# Designing a minibinder for a GntR family regulator

How does a small protein grip a surface crowded with charges? Charged side chains are well served by water, so a binder that covers them must offer partners in return, while finding what nonpolar surface it can. That is the problem at this site on a GntR family transcriptional regulator from Allobaculum, where acidic and basic residues mingle with a few hydrophobic ones.

Target sequence, possibly a single domain: MDYSFRNDSPVYLQLASILEGAIVRGEFAPGDKLPSVREIALESRTNINTVQKALARLESQGLIETRRTSGKYVCDNPETLAGQKREAAKTLCETFLRGMQALGFSASESIRLLKEGVNDGTERSSSQ

Starting minibinder, 77 residues: SIWDEADELLDEIAAARIPEADRQRLLTELLALSRYVRKRPAEFPEGDPDTPPGKAIMARLRALRAQLRRYQREAAQ

Predicted starting complex, target first:
């Protein structure tokens, strides 16, 4: 797991986002046990309370669940995880568009800029 | 459980007064072992330390703790 944090938002939110990404990408598969709070805190170089807040957020979103004696586990219902993946993607798109609007770009301009980013590696892949 | 023992050893390694290189060596091995168990729930149901595979993991945790004690003794001289 690669933990890198910016200084422009709360660390627990960034940690939750990193762990959510790992779940959505399948690095933690449905039904997998998550690393302990202590292990996450050590690897991420954050404190226990930050990790607990991040995990609580994931649990409130239905991405993980607590099993009374065993710790925290990725939700093992594939349809629930697929739904959470779609909601996470939708939220990212909304956040992106709001940020672009604050900079003065329309939705159409924002989509155009995204398409340019997607084509960076092969700018001549199609008829211009 | 295996997970409880691994967490206790993690805390011991983190708190120990030993050279950072030795700490990182122990942490690398412990975290790899912890991941190995987490990814094999059928082999380690509920982190059970008392099955044959669980006992093998517990032996490795004890060996890591012994190595930690050696590093602590060396660092105290």
């Amino acid at each position: 797991m690669d933990y890198s944090f910016r200084n422009d938002s709360p660390v627990y939110l960034q940690l939750a986002s990193i762990l959510e990404g790992a779940i959505v990408r399948g690095e933690f598969a449905p039904g997998d046990k998550l690393p302990s709070v202590r292990e996450i805190a050590l690897e991420s170089r954050t404190n226990i309370n930050t990790v607990q807040k991040a995990l609580a957020r994931l649990e409130s979103q239905g991405l993980i669940e607590t099993r009374r004696t065993s710790g925290k586990y990725v939700c093992d219902n594939p349809e629930t995880l697929a739904g959470q993946k779609r909601e996470a993607a939708k939220t990212l798109c909304e956040t992106f568009l709001r940020g672009m609007q604050a900079l003065g770009f329309s939705a159409s301009e924002s989509i155009r800029l995204l398409k340019e980013g997607v084509n960076d590696g092969t700018e001549r892949s199609s008829s211009q | 459980s295996i997970w409880d023992e691994a967490d206790e050893l993690l805390d011991e390694i983190a708190a120990a007064r030993i050279p950072e290189a030795d700490r990182q060596r122990l942490l690398t091995e412990l975290l790899a072992l912890s991941r190995y168990v987490r990814k094999r729930p059928a082999e380690f149901p509920e982190g059970d330390p008392d099955t044959p595979p669980g006992k093998a993991i517990m032996a490795r945790l004890r060996a890591l703790r012994a190595q930690l004690r050696r590093y602590q003794r060396e660092a105290a001289q």

All structures here, and all verdicts on whether binding rises, falls or holds, come from computation rather than measurement. Each mutant is built from the best design so far, the parent sequence, and compared with it. Mutations are always in the binder.

## 1. Position 31

Q: What happens with histidine in place of Leu31?

A: The mutant comes out far behind in the prediction. In helix 2, Leu31 rests against the target's Glu39 and Glu43; with histidine, no reliable complex emerges. A rigid, polar ring may fit poorly against the carbon stems of those glutamates.

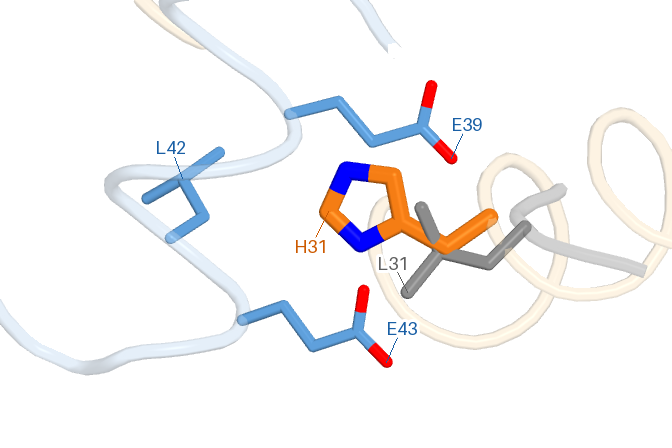
Histidine in place of Leu31 near target Glu39, Leu42 and Glu43, with the old side chain gray, the new one orange and target residues blue. The close-ups each come from a single predicted structure, whose polar contacts are dashed; the description keeps to bonds found in a majority of the models.

## 2. Position 27

Q: How does tyrosine in place of Leu27 fare?

A: It is predicted to bind better and becomes the parent sequence. Both side chains reach from helix 2 to the target's Leu42, but the broad ring probably covers that nonpolar residue more fully.

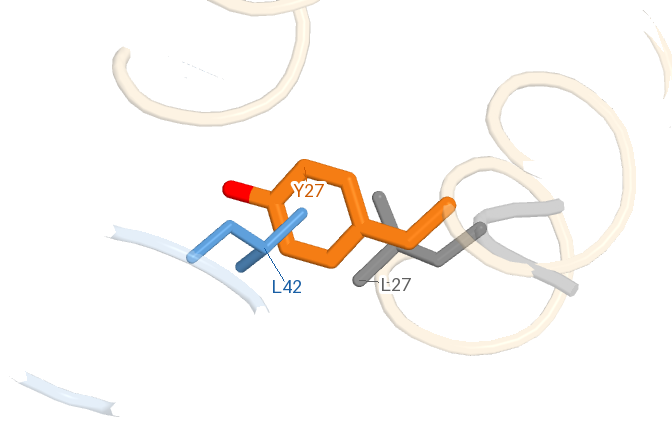
Tyrosine in place of Leu27, beside target Leu42.

## 3. Position 27

Q: And aspartate in place of Tyr27?

A: This mutant comes out behind in the prediction, so tyrosine stays. Aspartate still touches the target's Leu42, but a short, charged side chain presumably makes a poor cover for a hydrocarbon.

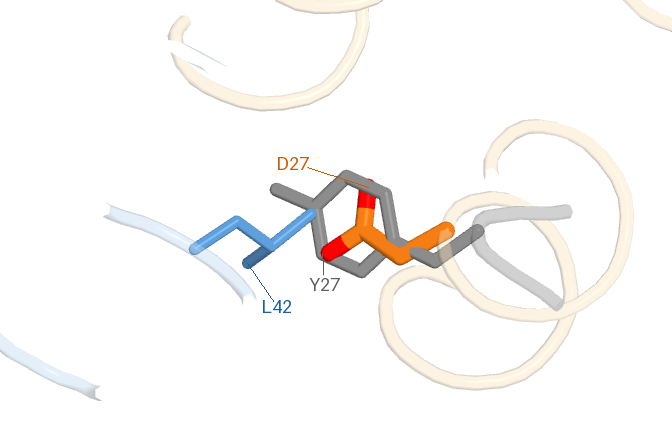
Aspartate in place of Tyr27, beside target Leu42.

## 4. Positions 3 and 11

Q: What about tyrosine in place of Trp3, together with tyrosine in place of Asp11?

A: The pair is predicted to bind worse and is dropped. In helix 1, position 3 still leans on the target's Lys33, while position 11 keeps touching the target's Arg38 but gives up its salt bridge. That loss is a plausible cause, though the mutations cannot be separated.

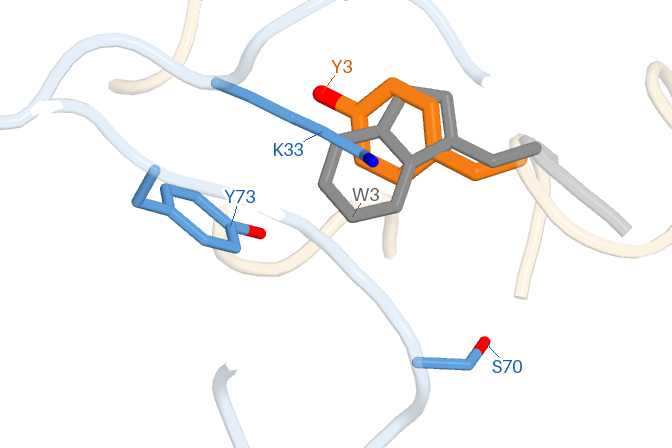
Tyrosine in place of Trp3, with target Lys33, Ser70 and Tyr73.

## 5. Position 3

Q: What does phenylalanine in place of Trp3 do?

A: It comes out ahead in the prediction and joins Tyr27 in the parent sequence. The smaller ring still lies against the target's Lys33, and Glu46, in a binder loop, gains a hydrogen bond to the target's Ser70. Perhaps less bulk lets the binder settle a little differently.

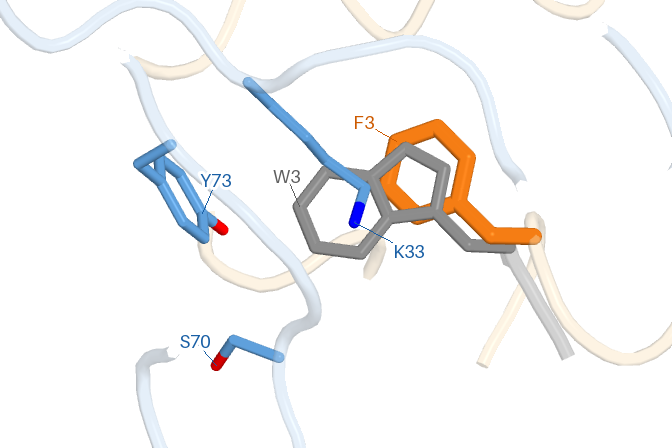
Phenylalanine in place of Trp3, with target Lys33, Ser70 and Tyr73.

## 6. Position 34

Q: How does histidine in place of Ser34 compare?

A: The mutant is predicted to bind far worse and is set aside. Ser34, in helix 2, hydrogen-bonds to the target's Glu39, whereas the histidine version finds no convincing placement. Histidine can donate hydrogen bonds too, so size may be the obstacle.

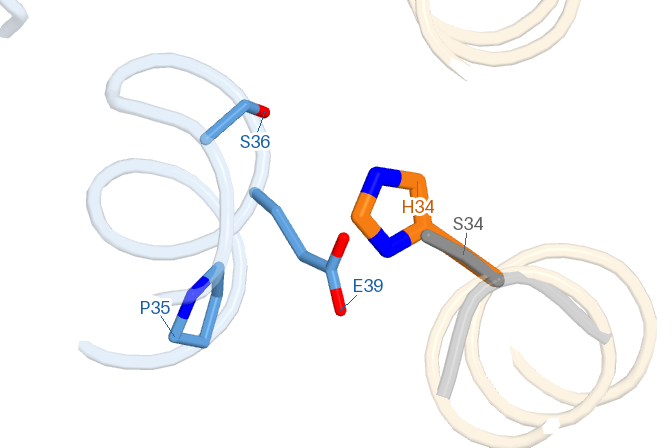
Histidine in place of Ser34, overlaid on the parent's pose, with target Pro35, Ser36 and Glu39.

## 7. Position 31

Q: What follows from phenylalanine in place of Leu31?

A: It comes out far behind in the prediction, and leucine stays. Like leucine in this parent, the ring meets the target's Glu39, Leu42 and Glu43. Elsewhere, binder Leu10 gains contact with target Leu42, and binder Arg38 loses contact with target Leu34. These shifts hint at a poorer fit but hardly explain so large a drop.

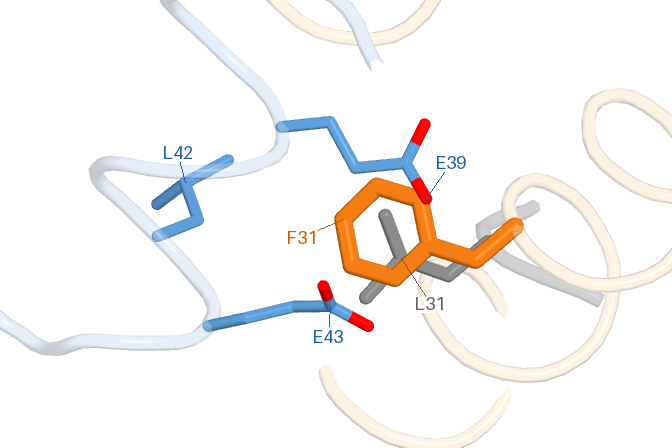
Phenylalanine in place of Leu31, with target Glu39, Leu42 and Glu43.

## 8. Positions 38 and 46

Q: Suppose we put proline in place of Arg38 and lysine in place of Glu46?

A: Predicted binding is far worse, and neither is kept. In the parent, binder Arg38 lies along the target's Lys33, Leu34 and Pro35 and forms a salt bridge with its Glu39, while binder Glu46 bonds to target Ser70. The mutant has no dependable pose. Proline may disrupt helix 2, and lysine reverses a charge; either could be responsible.

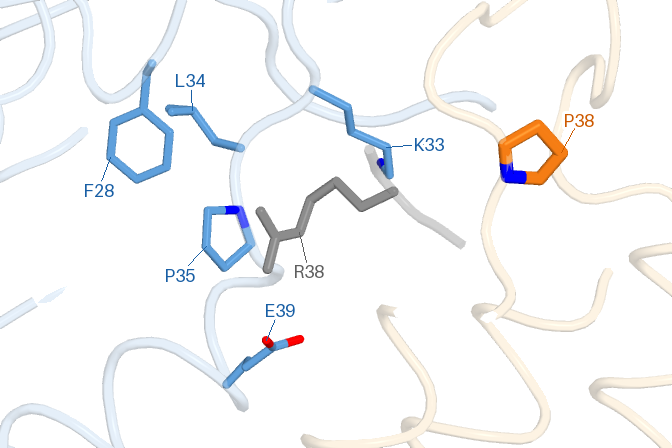
Proline in place of Arg38, overlaid on the parent's pose, with target Phe28, Lys33, Leu34, Pro35 and Glu39.

## 9. Positions 31 and 46

Q: What of arginine in place of Leu31, with isoleucine in place of Glu46?

A: The mutant comes out far behind in the prediction and is discarded. No trustworthy complex forms, although arginine might seem suited to the target's Glu39 and Glu43. Leucine's snug packing may matter more than charge, but isoleucine also cannot make Glu46's hydrogen bond to target Ser70, so the cause is unresolved.

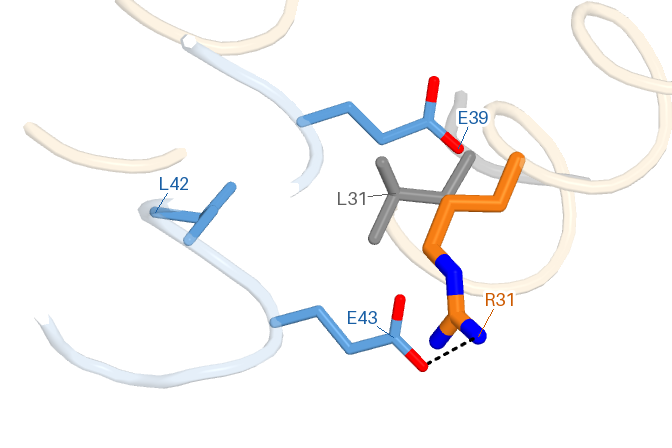
Arginine in place of Leu31, with target Glu39, Leu42 and Glu43.

## 10. Position 3

Q: How does aspartate in place of Phe3 perform?

A: It is predicted to bind far worse, so phenylalanine remains. The ring rests on the target's Lys33, and with aspartate the binder's placement becomes uncertain. Lysine has a long hydrocarbon stem, and covering it seems more valuable here than offering an opposite charge.

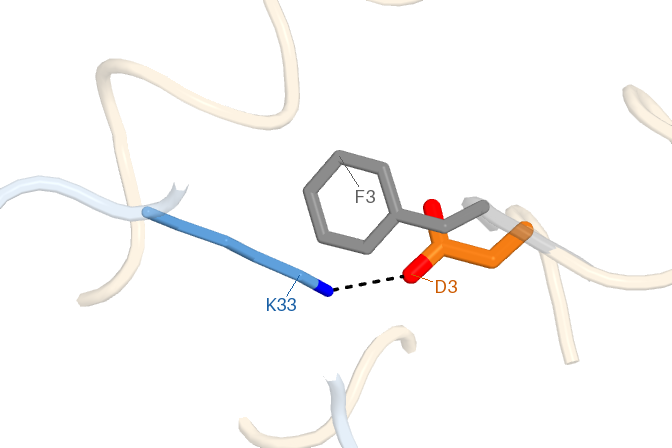
Aspartate in place of Phe3, beside target Lys33.

## 11. Position 38

Q: What happens with tyrosine in place of Arg38?

A: The prediction puts it far behind, and arginine stays. No reliable bound arrangement appears. Arginine can both stretch along the target's Lys33–Pro35 loop and pair with its Glu39, a double role that a stiff, neutral ring probably cannot fill.

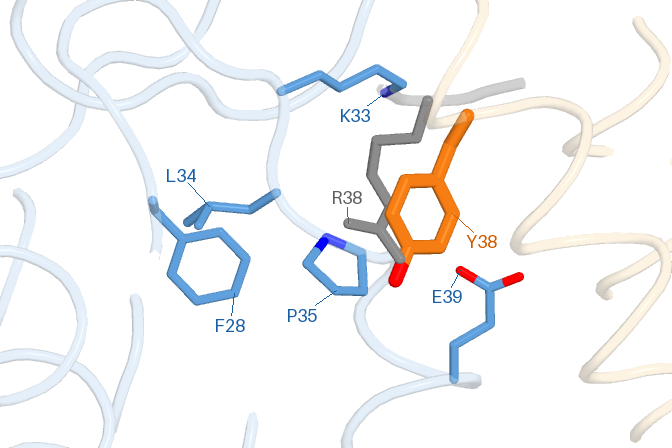
Tyrosine in place of Arg38, with target Phe28, Lys33, Leu34, Pro35 and Glu39.

## 12. Position 35

Q: And glutamate in place of Arg35?

A: This one is predicted to bind worse and is not kept. Arg35, in helix 2, only grazes the target's Glu43. Glutamate makes no lasting contact, and the salt bridge from binder Arg38 to target Glu39 disappears. Extra negative charge near the target's acidic helix may unsettle the neighboring interaction.

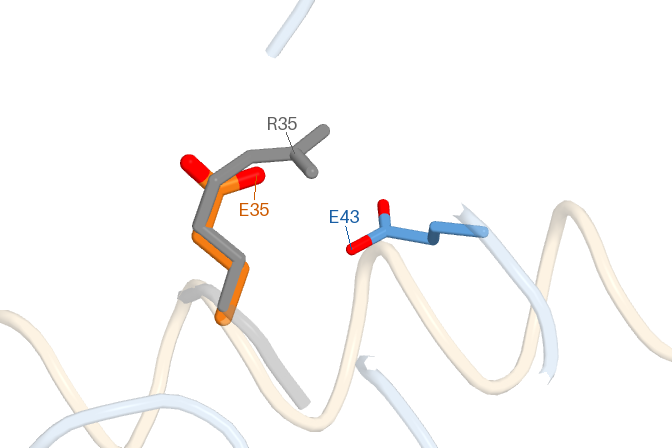
Glutamate in place of Arg35, near target Glu43.

## 13. Position 7

Q: What does alanine in place of Asp7 do?

A: It comes out far behind in the prediction, leaving the parent sequence unchanged. From helix 1, Asp7 hydrogen-bonds to the target's Ser36 and lies against its Arg38. With alanine, whose methyl group cannot hydrogen-bond, there is no credible pose, suggesting that Asp7 is an anchor.

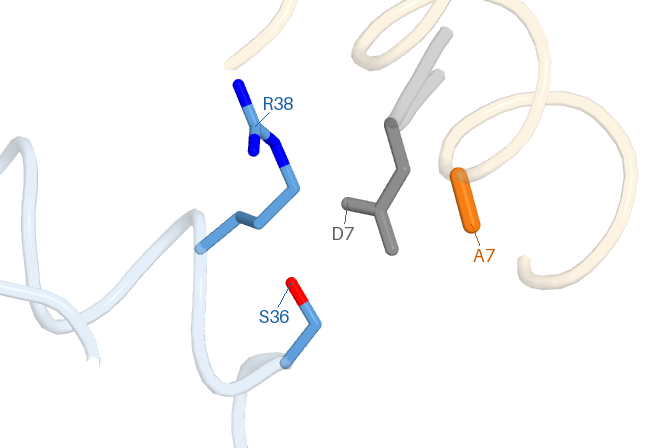
Alanine in place of Asp7, with target Ser36 and Arg38.

## 14. Positions 31 and 62

Q: How about tyrosine in place of Leu31, plus lysine in place of Arg62?

A: The pair is predicted to bind far worse and is dropped. Leu31's packing against the target's Glu39, Leu42 and Glu43 gives way to an uncertain complex. Arg62, in helix 3, has no stable contact with the target, so tyrosine is the likelier cause, as the other rings at position 31 suggest, though it is not tested alone.

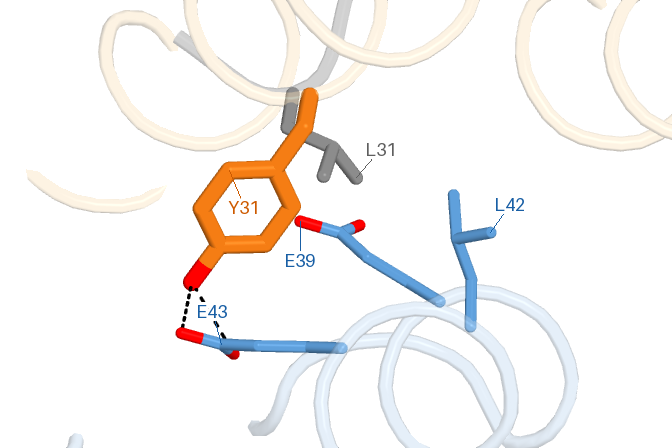
Tyrosine in place of Leu31, with target Glu39, Leu42 and Glu43.

## 15. Position 39

Q: What follows from arginine in place of Lys39?

A: The mutant comes out behind in the prediction, and lysine stays. From helix 2, Lys39 hydrogen-bonds to the backbone of the target's Glu27 and forms a salt bridge with its Asp32. Arginine holds neither despite carrying the same charge, perhaps because its broad, flat tip fits less well than a compact amine.

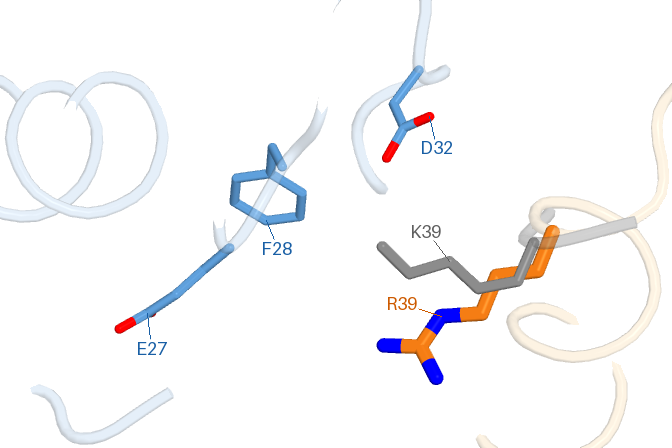
Arginine in place of Lys39, with target Glu27, Phe28 and Asp32.

## 16. Positions 6 and 28

Q: What about valine in place of Ala6, with proline in place of Thr28?

A: This mutant is predicted to bind better, and both mutations enter the parent sequence. Val6, in helix 1, brushes the target's Glu39, where alanine has no lasting contact. Position 28, in helix 2, makes no stable contact before or after. The contacts explain little, and neither mutation can claim the gain alone.

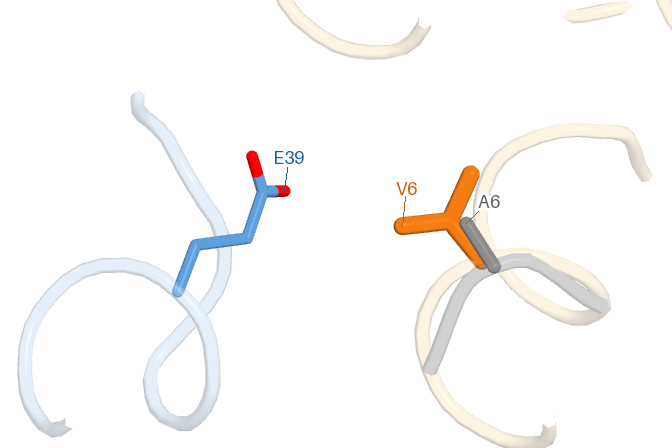
Valine in place of Ala6, near target Glu39.

## 17. Positions 6 and 27

Q: How do glutamine in place of Val6 and phenylalanine in place of Tyr27 fare?

A: Together they come out far behind in the prediction and are set aside. Glutamine loses valine's light touch on the target's Glu39, while phenylalanine still meets its Leu42. Binder Asp7 also no longer sits near the like-charged target Glu39, which ought to help. The contacts do not account for the drop or single out either mutation.

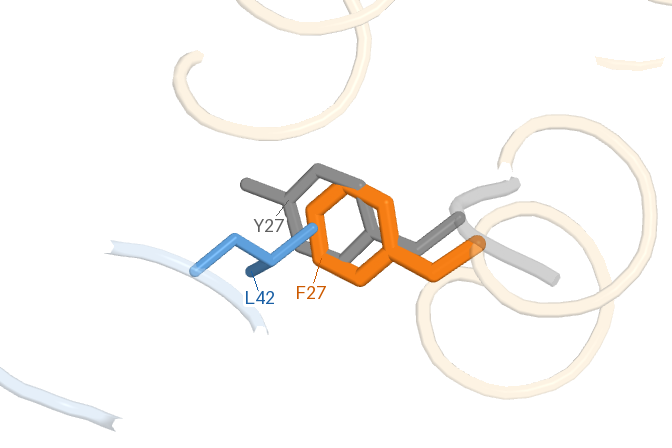
Phenylalanine in place of Tyr27, beside target Leu42.

## 18. Position 34

Q: What happens with aspartate in place of Ser34?

A: It is predicted to bind far worse, so serine stays. The parent's hydrogen bond to the target's Glu39 gives way to a complex with no reliable pose. Aspartate probably repels that glutamate and, like histidine, takes up more room than serine.

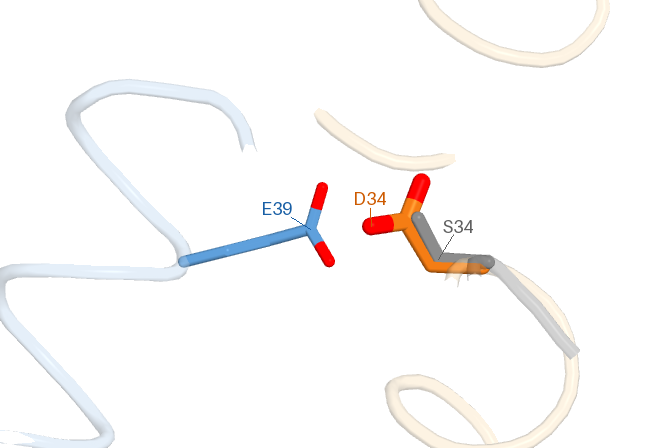
Aspartate in place of Ser34, overlaid on the parent's pose, with target Glu39.

## What this target wants

The best design is mutant 16, which carries Phe3, Val6, Tyr27 and Pro28. It comes out far ahead of the start in the prediction, with a confidently modelled interface.

Its sequence: SIFDEVDELLDEIAAARIPEADRQRLYPELLALSRYVRKRPAEFPEGDPDTPPGKAIMARLRALRAQLRRYQREAAQ

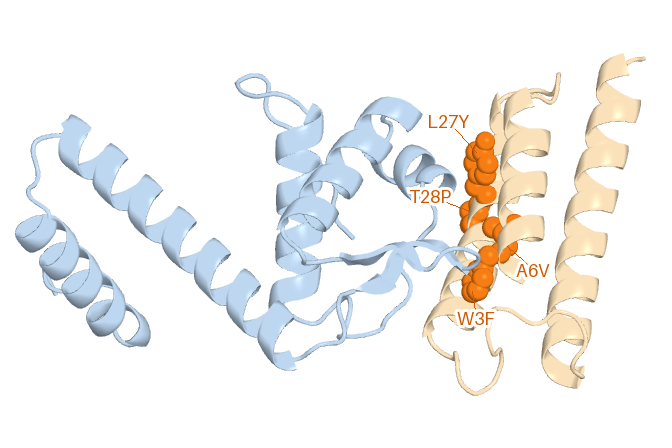
The whole final complex, with the target pale blue, the binder pale orange and side chains that differ from the start as orange spheres.

The predictions favor well-fitted packing at the binder's positions 3, 27 and 31: phenylalanine on target Lys33, tyrosine on target Leu42, and leucine against target Glu39, Leu42 and Glu43. Binder Leu10, never varied, adds packing against target Arg38 and Glu39.

They also favor precise polar partners. On helix 1, Asp7 bonds to target Ser36 and Asp11 pairs with target Arg38. On helix 2, the small Ser34 and the long, positive Arg38 both engage target Glu39, while Lys39 reaches target Asp32 and the backbone of target Glu27. The binder's Glu46 bonds to target Ser70, although it and Asp11 are changed only alongside other mutations. Val6 and Pro28 are likewise supported only as a pair.

The predictions argue against rings at binder positions 31, 34 and 38, against acids at 3, 27, 34 and 35, and against trimming Asp7 to alanine or exchanging Lys39 for arginine. Even on this highly charged surface, they favor a side chain whose shape fits over one that merely has a matching charge.